# A minibinder for a Nocardiaceae PAS domain-containing protein

Target, a PAS domain-containing protein from Nocardiaceae: MSAQAEYEERRRPTPETPLGYLEQLPALVLLERLPVPVLAVENDGTVVHANSAFEEMLGHPVASLRGRPVSEFLNLDDAPAGADAVEHLRESATTPVDLAHQDGSRVRALVSRPILRRQDDPVTLVCFHDVTEQLWNGGRAPGF

Starting minibinder, 87 residues: HIILLEISKKFIYTDENGDKYFLTLTIYLIKNDDPEYNYIGPGLELELEEFDEDEEDEDIEEVTADNIVDVYKDFSDEVKKEFKKLQ

The predicted pose of the binder on its target:
Amino acid sequence: MSAQAEYEERRRPTPETPLGYLEQLPALVLLERLPVPVLAVENDGTVVHANSAFEEMLGHPVASLRGRPVSEFLNLDDAPAGADAVEHLRESATTPVDLAHQDGSRVRALVSRPILRRQDDPVTLVCFHDVTEQLWNGGRAPGF
Amino acid sequence: HIILLEISKKFIYTDENGDKYFLTLTIYLIKNDDPEYNYIGPGLELELEEFDEDEEDEDIEEVTADNIVDVYKDFSDEVKKEFKKLQ
């Protein structure tokens, strides 16, 4: 086998899908293990992946989330769709976003600025900080 | 809104293949000026950079998938201590 063919076989292919892009991220396993809810969405608002902490926050297994619009989990009557839903998440660092738990209850969360940012990322990654308990207790912060 | 505190800490991340990266974790705390939502909640950012062998610093802590939860907890505790100094 030639050295050129060996080099080409060792080289990772360019990812063809947003999930393939995520699977090539060196830090994906860190995001999966963090006790911080993390969501990955395409620019059109389609859910690509969520970590275990996110599944626990909303009660949705990641398999039930993939391929669905993130707007389905926004607790808004006129929920923004597509890219507007992604922008809504980006704007929610100072005002909690309303999220729908699988059981119908309301989860309020602050959304981080996008993480692992690259100029041409096909996926937006954000963290959540669940503030539902804090809001229920009159604004006192239980974890800080 | 007001950002009360923003603290970053840099690590050397070694992935499961043995490849190294610089990982920066940033925790920031926000005070909402809305009277209905008077709270302080942490935001978290992560940034990865290619490892630069010429940047020698023996003080940079290592992180892997095996210790990330403890690393995050320790870093979060450091941020809480810094926040208490501001109160």
């Amino acid at each position: 086998m030639s050295a050129q063919a060996e080099y080409e076989e060792r080289r990772r292919p360019t990812p063809e899908t947003p999930l393939g892009y995520l699977e090539q991220l060196p830090a994906l396993v860190l995001l999966e293990r963090l006790p911080v809810p993390v969501l990955a969405v395409e620019n059109d608002g389609t859910v690509v992946h969520a970590n275990s902490a996110f599944e626990e926050m909303l009660g949705h297994p990641v398999a039930s989330l993939r391929g669905r619009p993130v707007s389905e989990f926004l607790n808004l009557d006129d929920a923004p769709a597509g890219a507007d839903a992604v922008e809504h998440l980006r704007e929610s660092a100072t005002t909690p976003v309303d999220l729908a738990h699988q059981d119908g209850s309301r989860v309020r969360a602050l959304v981080s600025r996008p993480i692992l940012r690259r100029q041409d990322d096909p996926v937006t990654l954000v963290c959540f900080h669940d503030v539902t308990e804090q809001l229920w207790n009159g604004g006192r912060a239980p974890g800080f | 809104h007001i950002i009360l505190l923003e603290i970053s800490k840099k690590f050397i991340y070694t992935d499961e293949n043995g490849d190294k990266y610089f990982l920066t974790l940033t925790i920031y705390l926000i005070k909402n000026d809305d009277p209905e939502y008077n709270y302080i909640g942490p935001g978290l950012e992560l940034e990865l950079e290619e490892f630069d062998e010429d940047e020698e610093d023996e003080d940079i802590e290592e992180v892997t998938a095996d210790n990330i939860v403890d690393v995050y907890k320790d870093f979060s505790d450091e941020v809480k201590k810094e926040f208490k100094k501001l109160q």

The site spans a largely hydrophobic stretch of the target from Pro26 to Val36, strands carrying Thr94, Leu110 and His129, a loop around Arg113, and the C-terminal region out to Phe144. The binder meets it with three strands, a helix and their loops. All structures and effects described here are computed predictions, with no experiment behind them.

## The Leu30 helix and the Leu135 contact

Round 1 changes leucine 48 to histidine and isoleucine 68 to arginine, and the pair ranks far worse than the starting design. Binder Leu48 lies against target Pro26, Ala27 and Leu116, whereas histidine keeps only Pro26. Binder Ile68 covers target Leu30, Arg33 and Leu34, but arginine finds no lasting partner, and the pose shifts. Polar groups probably suit these greasy surfaces poorly, though the two effects cannot be separated.

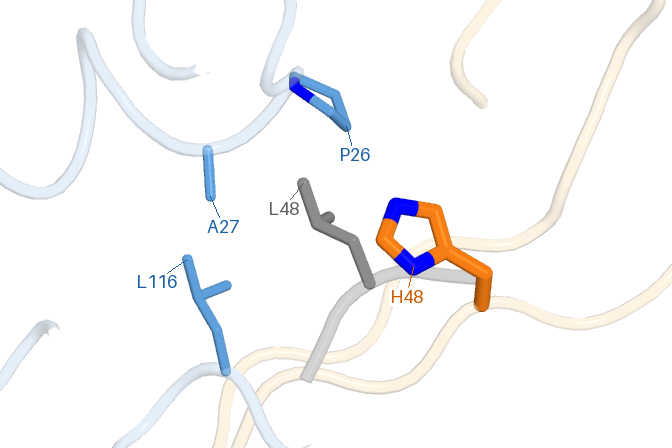
Leucine 48 to histidine near target Pro26, Ala27 and Leu116, with the old side chain gray, the new one orange and target residues blue. The close-ups each come from a single predicted structure, whose polar contacts are dashed; the text counts only contacts that most of the models share.

In round 2, tyrosine 37 to aspartate is predicted to destabilize the complex severely. The tyrosine, in a binder loop, rests on target Leu135; the short, charged aspartate holds on to nothing. The binder shifts, and its Tyr13 and Tyr21 lose packing around the target's Pro26 to Leu30.

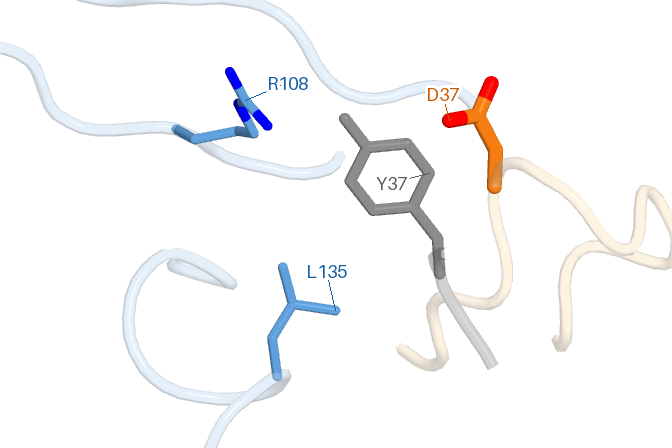
Tyrosine 37 to aspartate, with target Arg108 and Leu135.

Round 3 combines tyrosine 13 to arginine with leucine 23 to tryptophan, and predicted affinity is much lower. On the binder's first strand, arginine preserves the hydrogen bond to the target's Pro26 backbone and the contact with Leu30, but gives up packing on Pro26 and Ala27. The tryptophan reaches target Leu30, which the leucine only grazed. Binder Leu46 also loses its backbone pairing with target Leu116, suggesting that the new bulk disturbs the fit nearby.

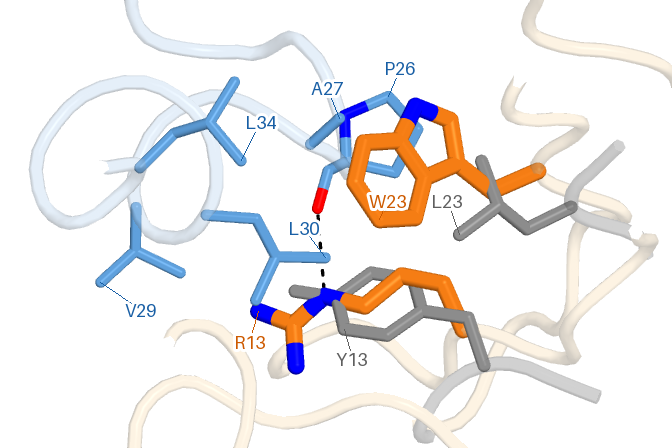
Tyrosine 13 to arginine and leucine 23 to tryptophan, near target Pro26, Ala27, Leu30 and Leu34.

## Thr94, the binder's helix and the Arg113 loop

Histidine 1 to serine, in round 4, is expected to enhance affinity. The N-terminal histidine simply leans on target Thr94, while serine hydrogen-bonds to that residue's backbone, and binder Ile30 now packs on Thr94 too. A small polar residue may allow a closer approach to this strand. The Ser1 variant becomes the working design.

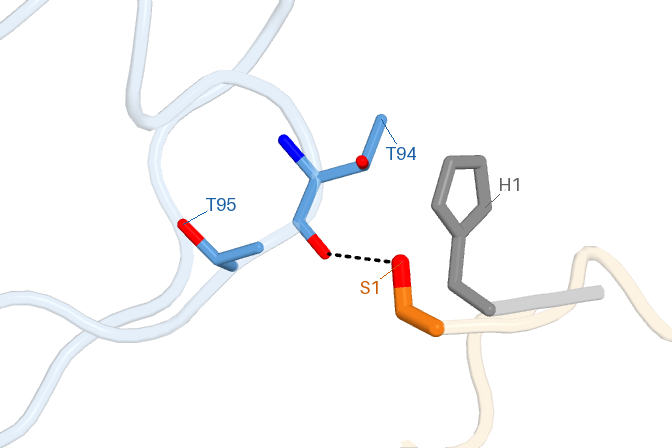
Histidine 1 to serine beside target Thr94 and Thr95.

Round 5 tries isoleucine 68 to tryptophan with tyrosine 72 to arginine, both in the binder's helix, and comes out far behind in the prediction. Tryptophan keeps target Leu30 and Leu34 and hydrogen-bonds to the Leu30 backbone, but loses Arg33. Where the tyrosine covered target Leu34, Pro35 and Val36, arginine touches only Pro35. The pose shifts and the backbone pairing with target Leu116 goes, a cost the new hydrogen bond apparently cannot offset.

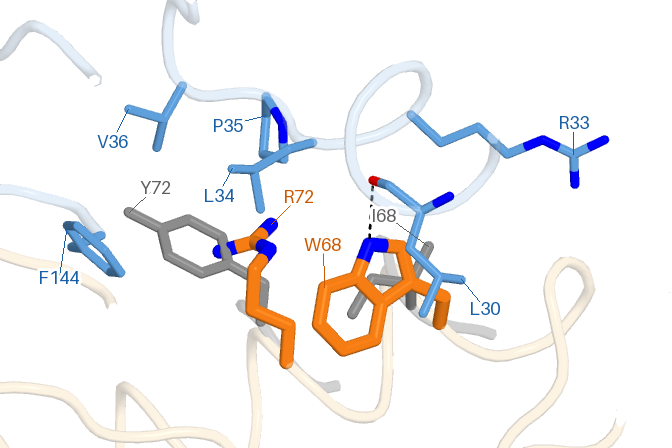
Isoleucine 68 to tryptophan and tyrosine 72 to arginine, near target Leu30 and Arg33 through Val36.

With asparagine 38 to serine and glutamate 45 to glutamine, round 6 ranks about level with the working design. The binder's loop asparagine had little contact to lose. On its third strand, glutamine gives up the salt bridge to target Arg113 but hydrogen-bonds to the Pro114 backbone and packs on Ile115, plausibly an even trade. Neither replacement is kept.

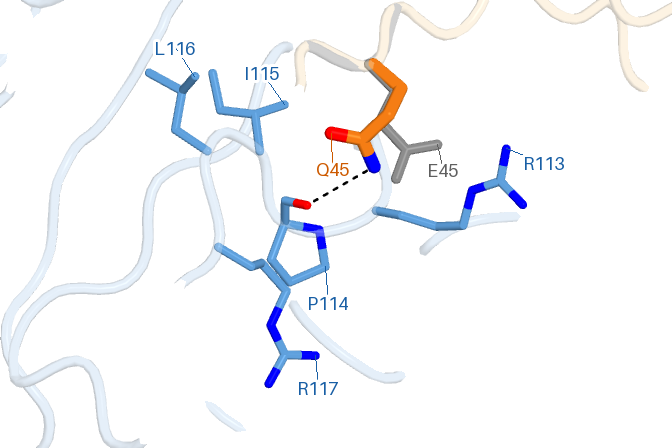
Glutamate 45 to glutamine alongside target Arg113 through Arg117.

Round 7, tyrosine 28 to valine plus isoleucine 68 to tyrosine, is expected to reduce affinity sharply. Binder Tyr28, on the second strand, only brushes target Ser112 and Arg113 here, and valine makes no lasting contact. The new Tyr68 retains target Leu30 and Leu34 but loses Arg33, and binder Ser1 loses its hydrogen bond. Position 68 is the likelier cause, since it had more contact to disturb.

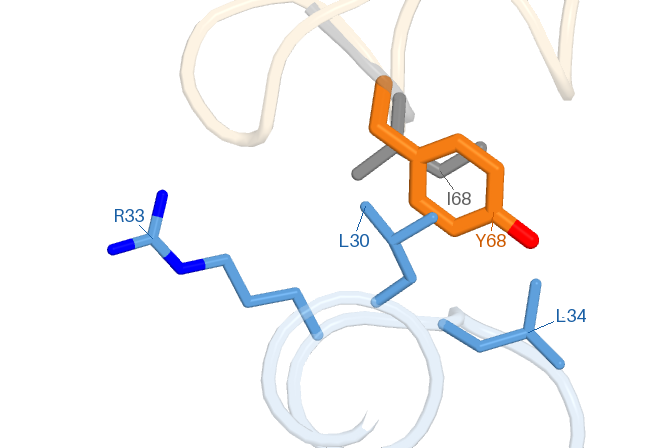
Isoleucine 68 to tyrosine against target Leu30, Arg33 and Leu34.

Round 8 makes the tyrosine 37 to aspartate replacement in the Ser1 design, and it ranks far worse. The aspartate leaves target Leu135 and forms a salt bridge with Arg113, but the binder has adopted a different pose. That bridge therefore belongs to another arrangement and says little about the original interface.

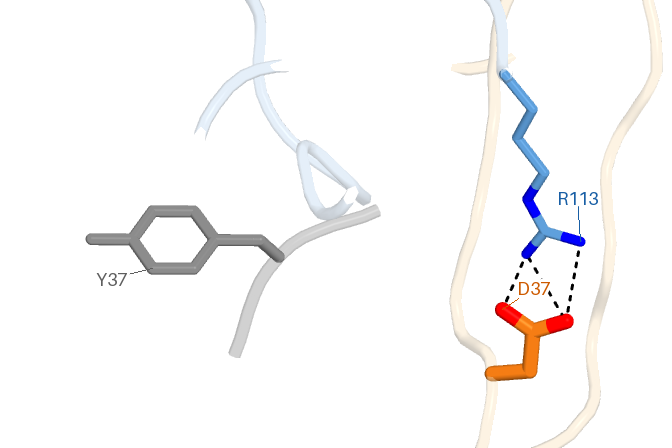
Tyrosine 37 to aspartate near target Arg113, with the old binder laid onto the new pose.

In round 9, isoleucine 68 to valine lowers predicted affinity. Valine is just one methylene shorter, yet it keeps only target Leu30, losing Arg33 and Leu34. Because this replacement stands alone, it is good evidence that the isoleucine's full reach matters.

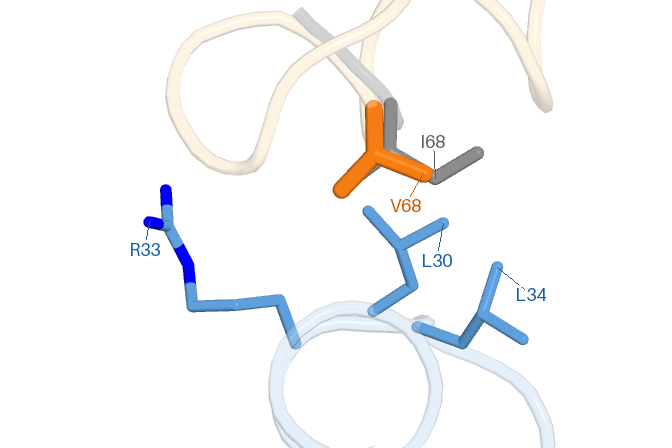
Isoleucine 68 to valine against target Leu30, Arg33 and Leu34.

Serine 1 to alanine and aspartate 15 to alanine come out behind in the round 10 prediction. Binder Ala1 touches target Thr94 but lacks a hydroxyl, and both the hydrogen bond and binder Ile30's packing there disappear. Binder position 15 only skims target Pro26 before and after, so the N-terminal change looks the more probable cause.

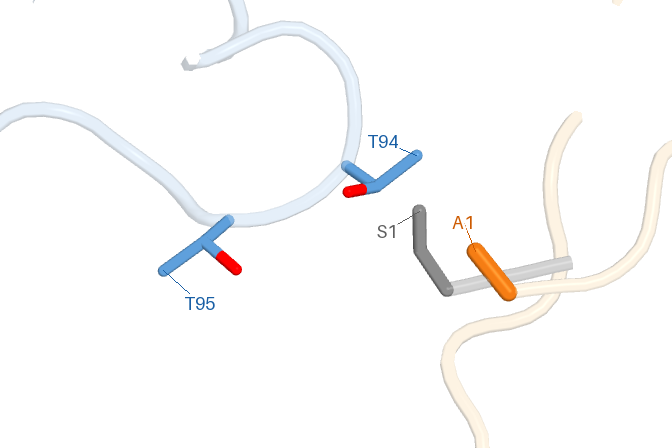
Serine 1 to alanine beside target Thr94 and Thr95.

Round 11 pairs leucine 29 to alanine with glutamate 45 to arginine and is predicted to destabilize the complex. Binder Ala29 still meets target Phe144, though with a smaller side chain. Binder Arg45 hardly touches target Arg113, and the salt bridges to it from both Glu45 and Glu6 of the binder are gone. Since neutral glutamine was tolerated, charge repulsion is a reasonable explanation, although the alanine may contribute.

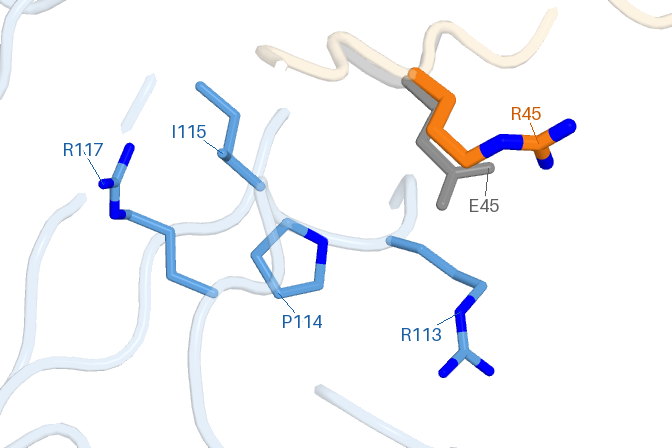
Glutamate 45 to arginine near target Arg113, Pro114, Ile115 and Arg117.

## Leu135 and the strands around Leu110

Round 12 brings tyrosine 37 to phenylalanine and glutamine 87 to asparagine, and predicted affinity is essentially unchanged. Phenylalanine rests on target Leu135 as tyrosine did, so the hydroxyl seems dispensable. The binder's C-terminal residue loses only a glancing contact with target Arg140. The working design stays as it is.

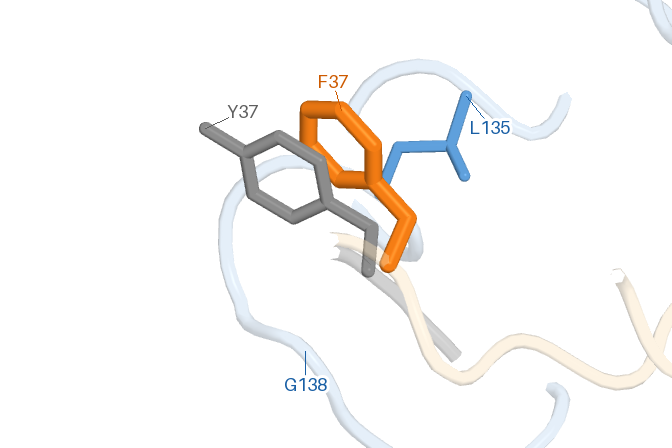
Tyrosine 37 to phenylalanine near target Leu135 and Gly138.

Tyrosine 39 to glutamate with leucine 48 to alanine ranks far worse in round 13. Binder Tyr39 spreads across target Pro96, Leu110, Gln134, Leu135 and Gly139, and glutamate retains only Leu110. Further along the same binder strand, alanine keeps target Pro26 but loses Ala27. The pose shifts, probably because both ends of the strand have lost hydrophobic packing.

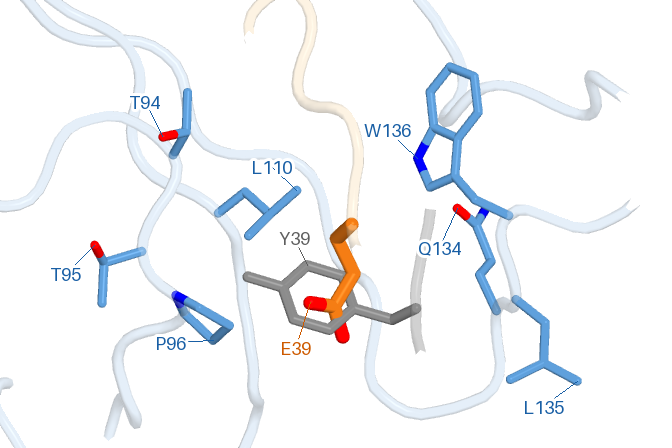
Tyrosine 39 to glutamate among target Pro96, Leu110, Gln134 and Leu135.

Round 14 introduces tyrosine 37 to isoleucine and glycine 43 to leucine, and the pair is predicted to stabilize the complex. Isoleucine maintains the contact with target Leu135. Glycine, in the binder's third strand, made no lasting contact, but leucine packs against target Leu110, Val111, Ser112 and Phe128. Filling that largely hydrophobic space is the likely source of the gain, although it is not tested alone. Both replacements enter the working design.

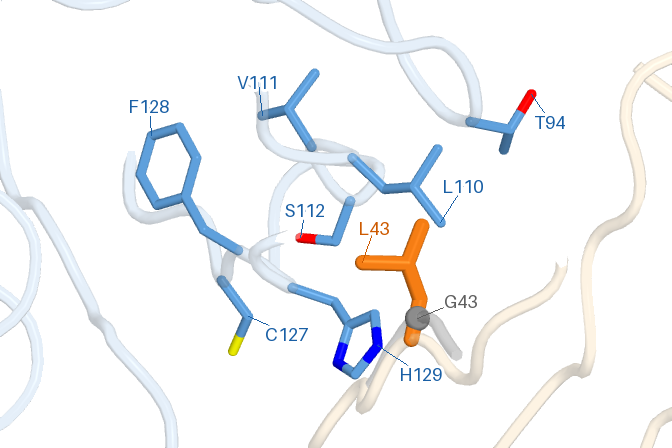
Glycine 43 to leucine among target Leu110, Val111, Ser112 and Phe128.

## Arg33, Arg108 and Arg113

For round 15, tyrosine 28 to glutamine and isoleucine 68 to leucine, predicted affinity is far lower. In this design binder Tyr28 packs on target Thr94 and hydrogen-bonds to the Arg113 backbone; glutamine scarcely reaches either. Binder Leu68 keeps target Leu30 and Leu34 but misses Arg33, and the backbone pairing with Leu116 is lost. Leucine matches isoleucine in size but branches differently, so shape may count here.

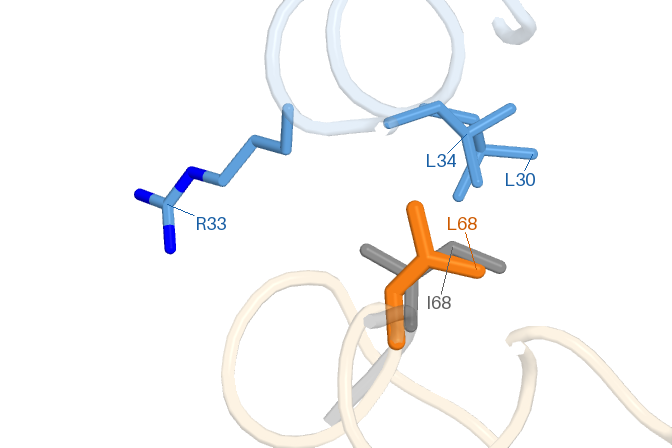
Isoleucine 68 to leucine against target Leu30, Arg33 and Leu34.

Round 16 changes serine 1 to threonine and alanine 65 to tyrosine, which together are expected to reduce affinity. Threonine keeps the hydrogen bond to target Thr94 and adds packing. The tyrosine, in the loop before the binder's helix, makes the same contacts with target Val29 and Arg33 as alanine. These local contacts do not explain the result, though binder Tyr13 does lose its hold on target Pro26.

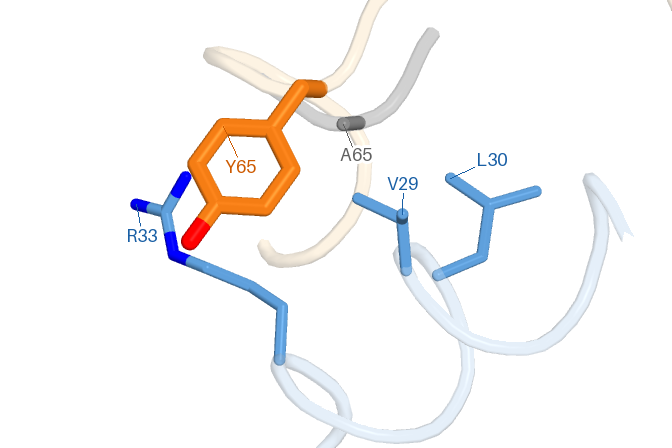
Alanine 65 to tyrosine near target Val29, Leu30 and Arg33.

In round 17, tyrosine 28 to leucine and isoleucine 37 to aspartate come out ahead in the prediction, and both join the working design. Binder Leu28 gives up the tyrosine's hydrogen bond and only grazes target Thr94 and Arg113. Binder Asp37 exchanges packing on target Leu135 for a salt bridge with Arg108. Aspartate here ranked far worse in rounds 2 and 8, when the binder moved. Perhaps Leu43 now anchors the strand well enough for the bridge to form, but the accompanying Leu28 could also be responsible.

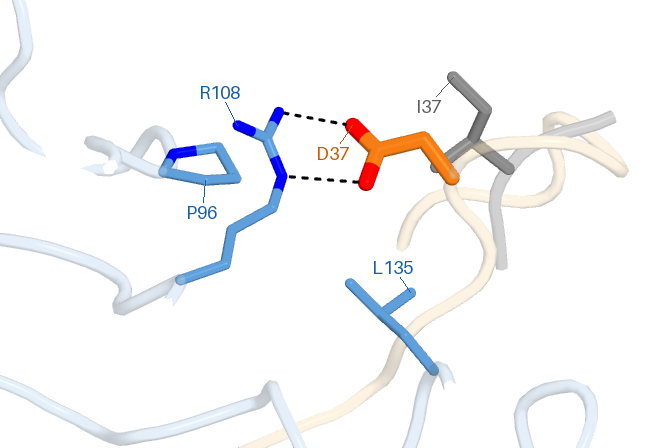
Isoleucine 37 to aspartate, with target Pro96, Arg108 and Leu135.

Leucine 28 to glutamate, in round 18, ranks about the same and is not kept. Where leucine made little contact, glutamate forms a salt bridge with target Arg113, but binder Glu6 loses its own bridge to that arginine. One acid appears simply to substitute for another.

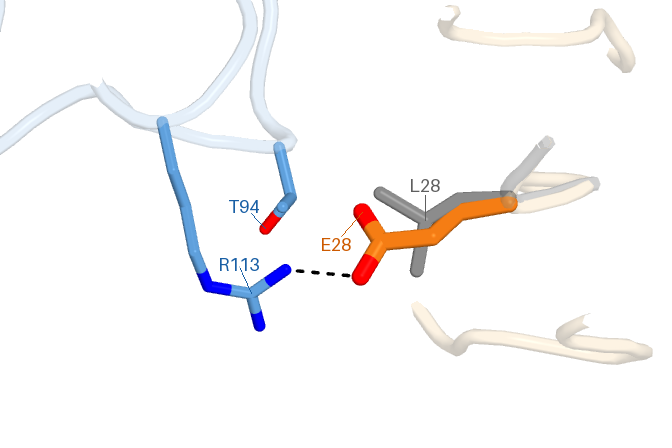
Leucine 28 to glutamate near target Thr94 and Arg113.

## The whole interface

The best design is that of round 17, which differs from the start at Ser1, Leu28, Asp37 and Leu43. It ranks far better than the starting binder, and its interface is predicted with confidence.

Final sequence: SIILLEISKKFIYTDENGDKYFLTLTILLIKNDDPEDNYIGPLLELELEEFDEDEEDEDIEEVTADNIVDVYKDFSDEVKKEFKKLQ

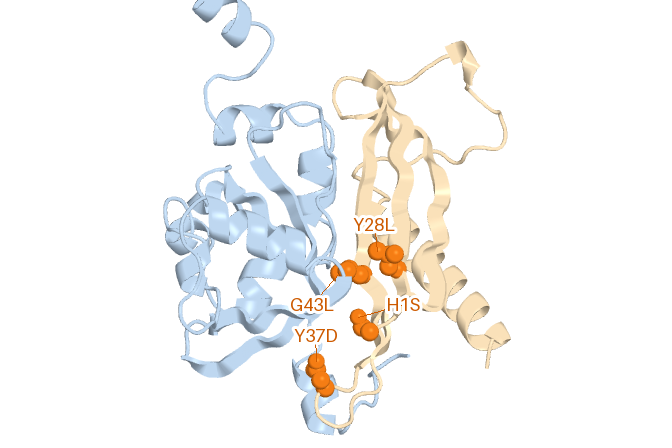
The final complex, with the target pale blue, the binder pale orange and side chains that differ from the start as orange spheres.

The predictions favor close hydrophobic cover of the target from Pro26 to Val36, supplied by binder Tyr13, Leu48, Ile68 and Tyr72. Position 68 appears to need isoleucine: every alternative loses contact with target Arg33 and ranks worse, although only valine was tried alone. Designs that put polar or charged residues at binder positions 13, 48 or 72 also fall far behind, always alongside another replacement.

Over the target's strands, the predictions favor an aromatic residue at binder position 39 and leucine at 43, with the backbone pairing between binder Leu46 and target Leu116 intact. Serine is favored at binder position 1, though its hydrogen bond is absent from the final model. Binder position 37 accepts a hydrophobic side chain against target Leu135, while aspartate facing Arg108 is favored only in the company of Leu43 and Leu28.

Around target Arg113, glutamate or glutamine suits binder position 45, arginine there is best avoided, and an extra acid at 28 adds no predicted benefit. Above all, the predictions argue against giving up established hydrophobic packing for a polar contact when the binder's pose moves as a result.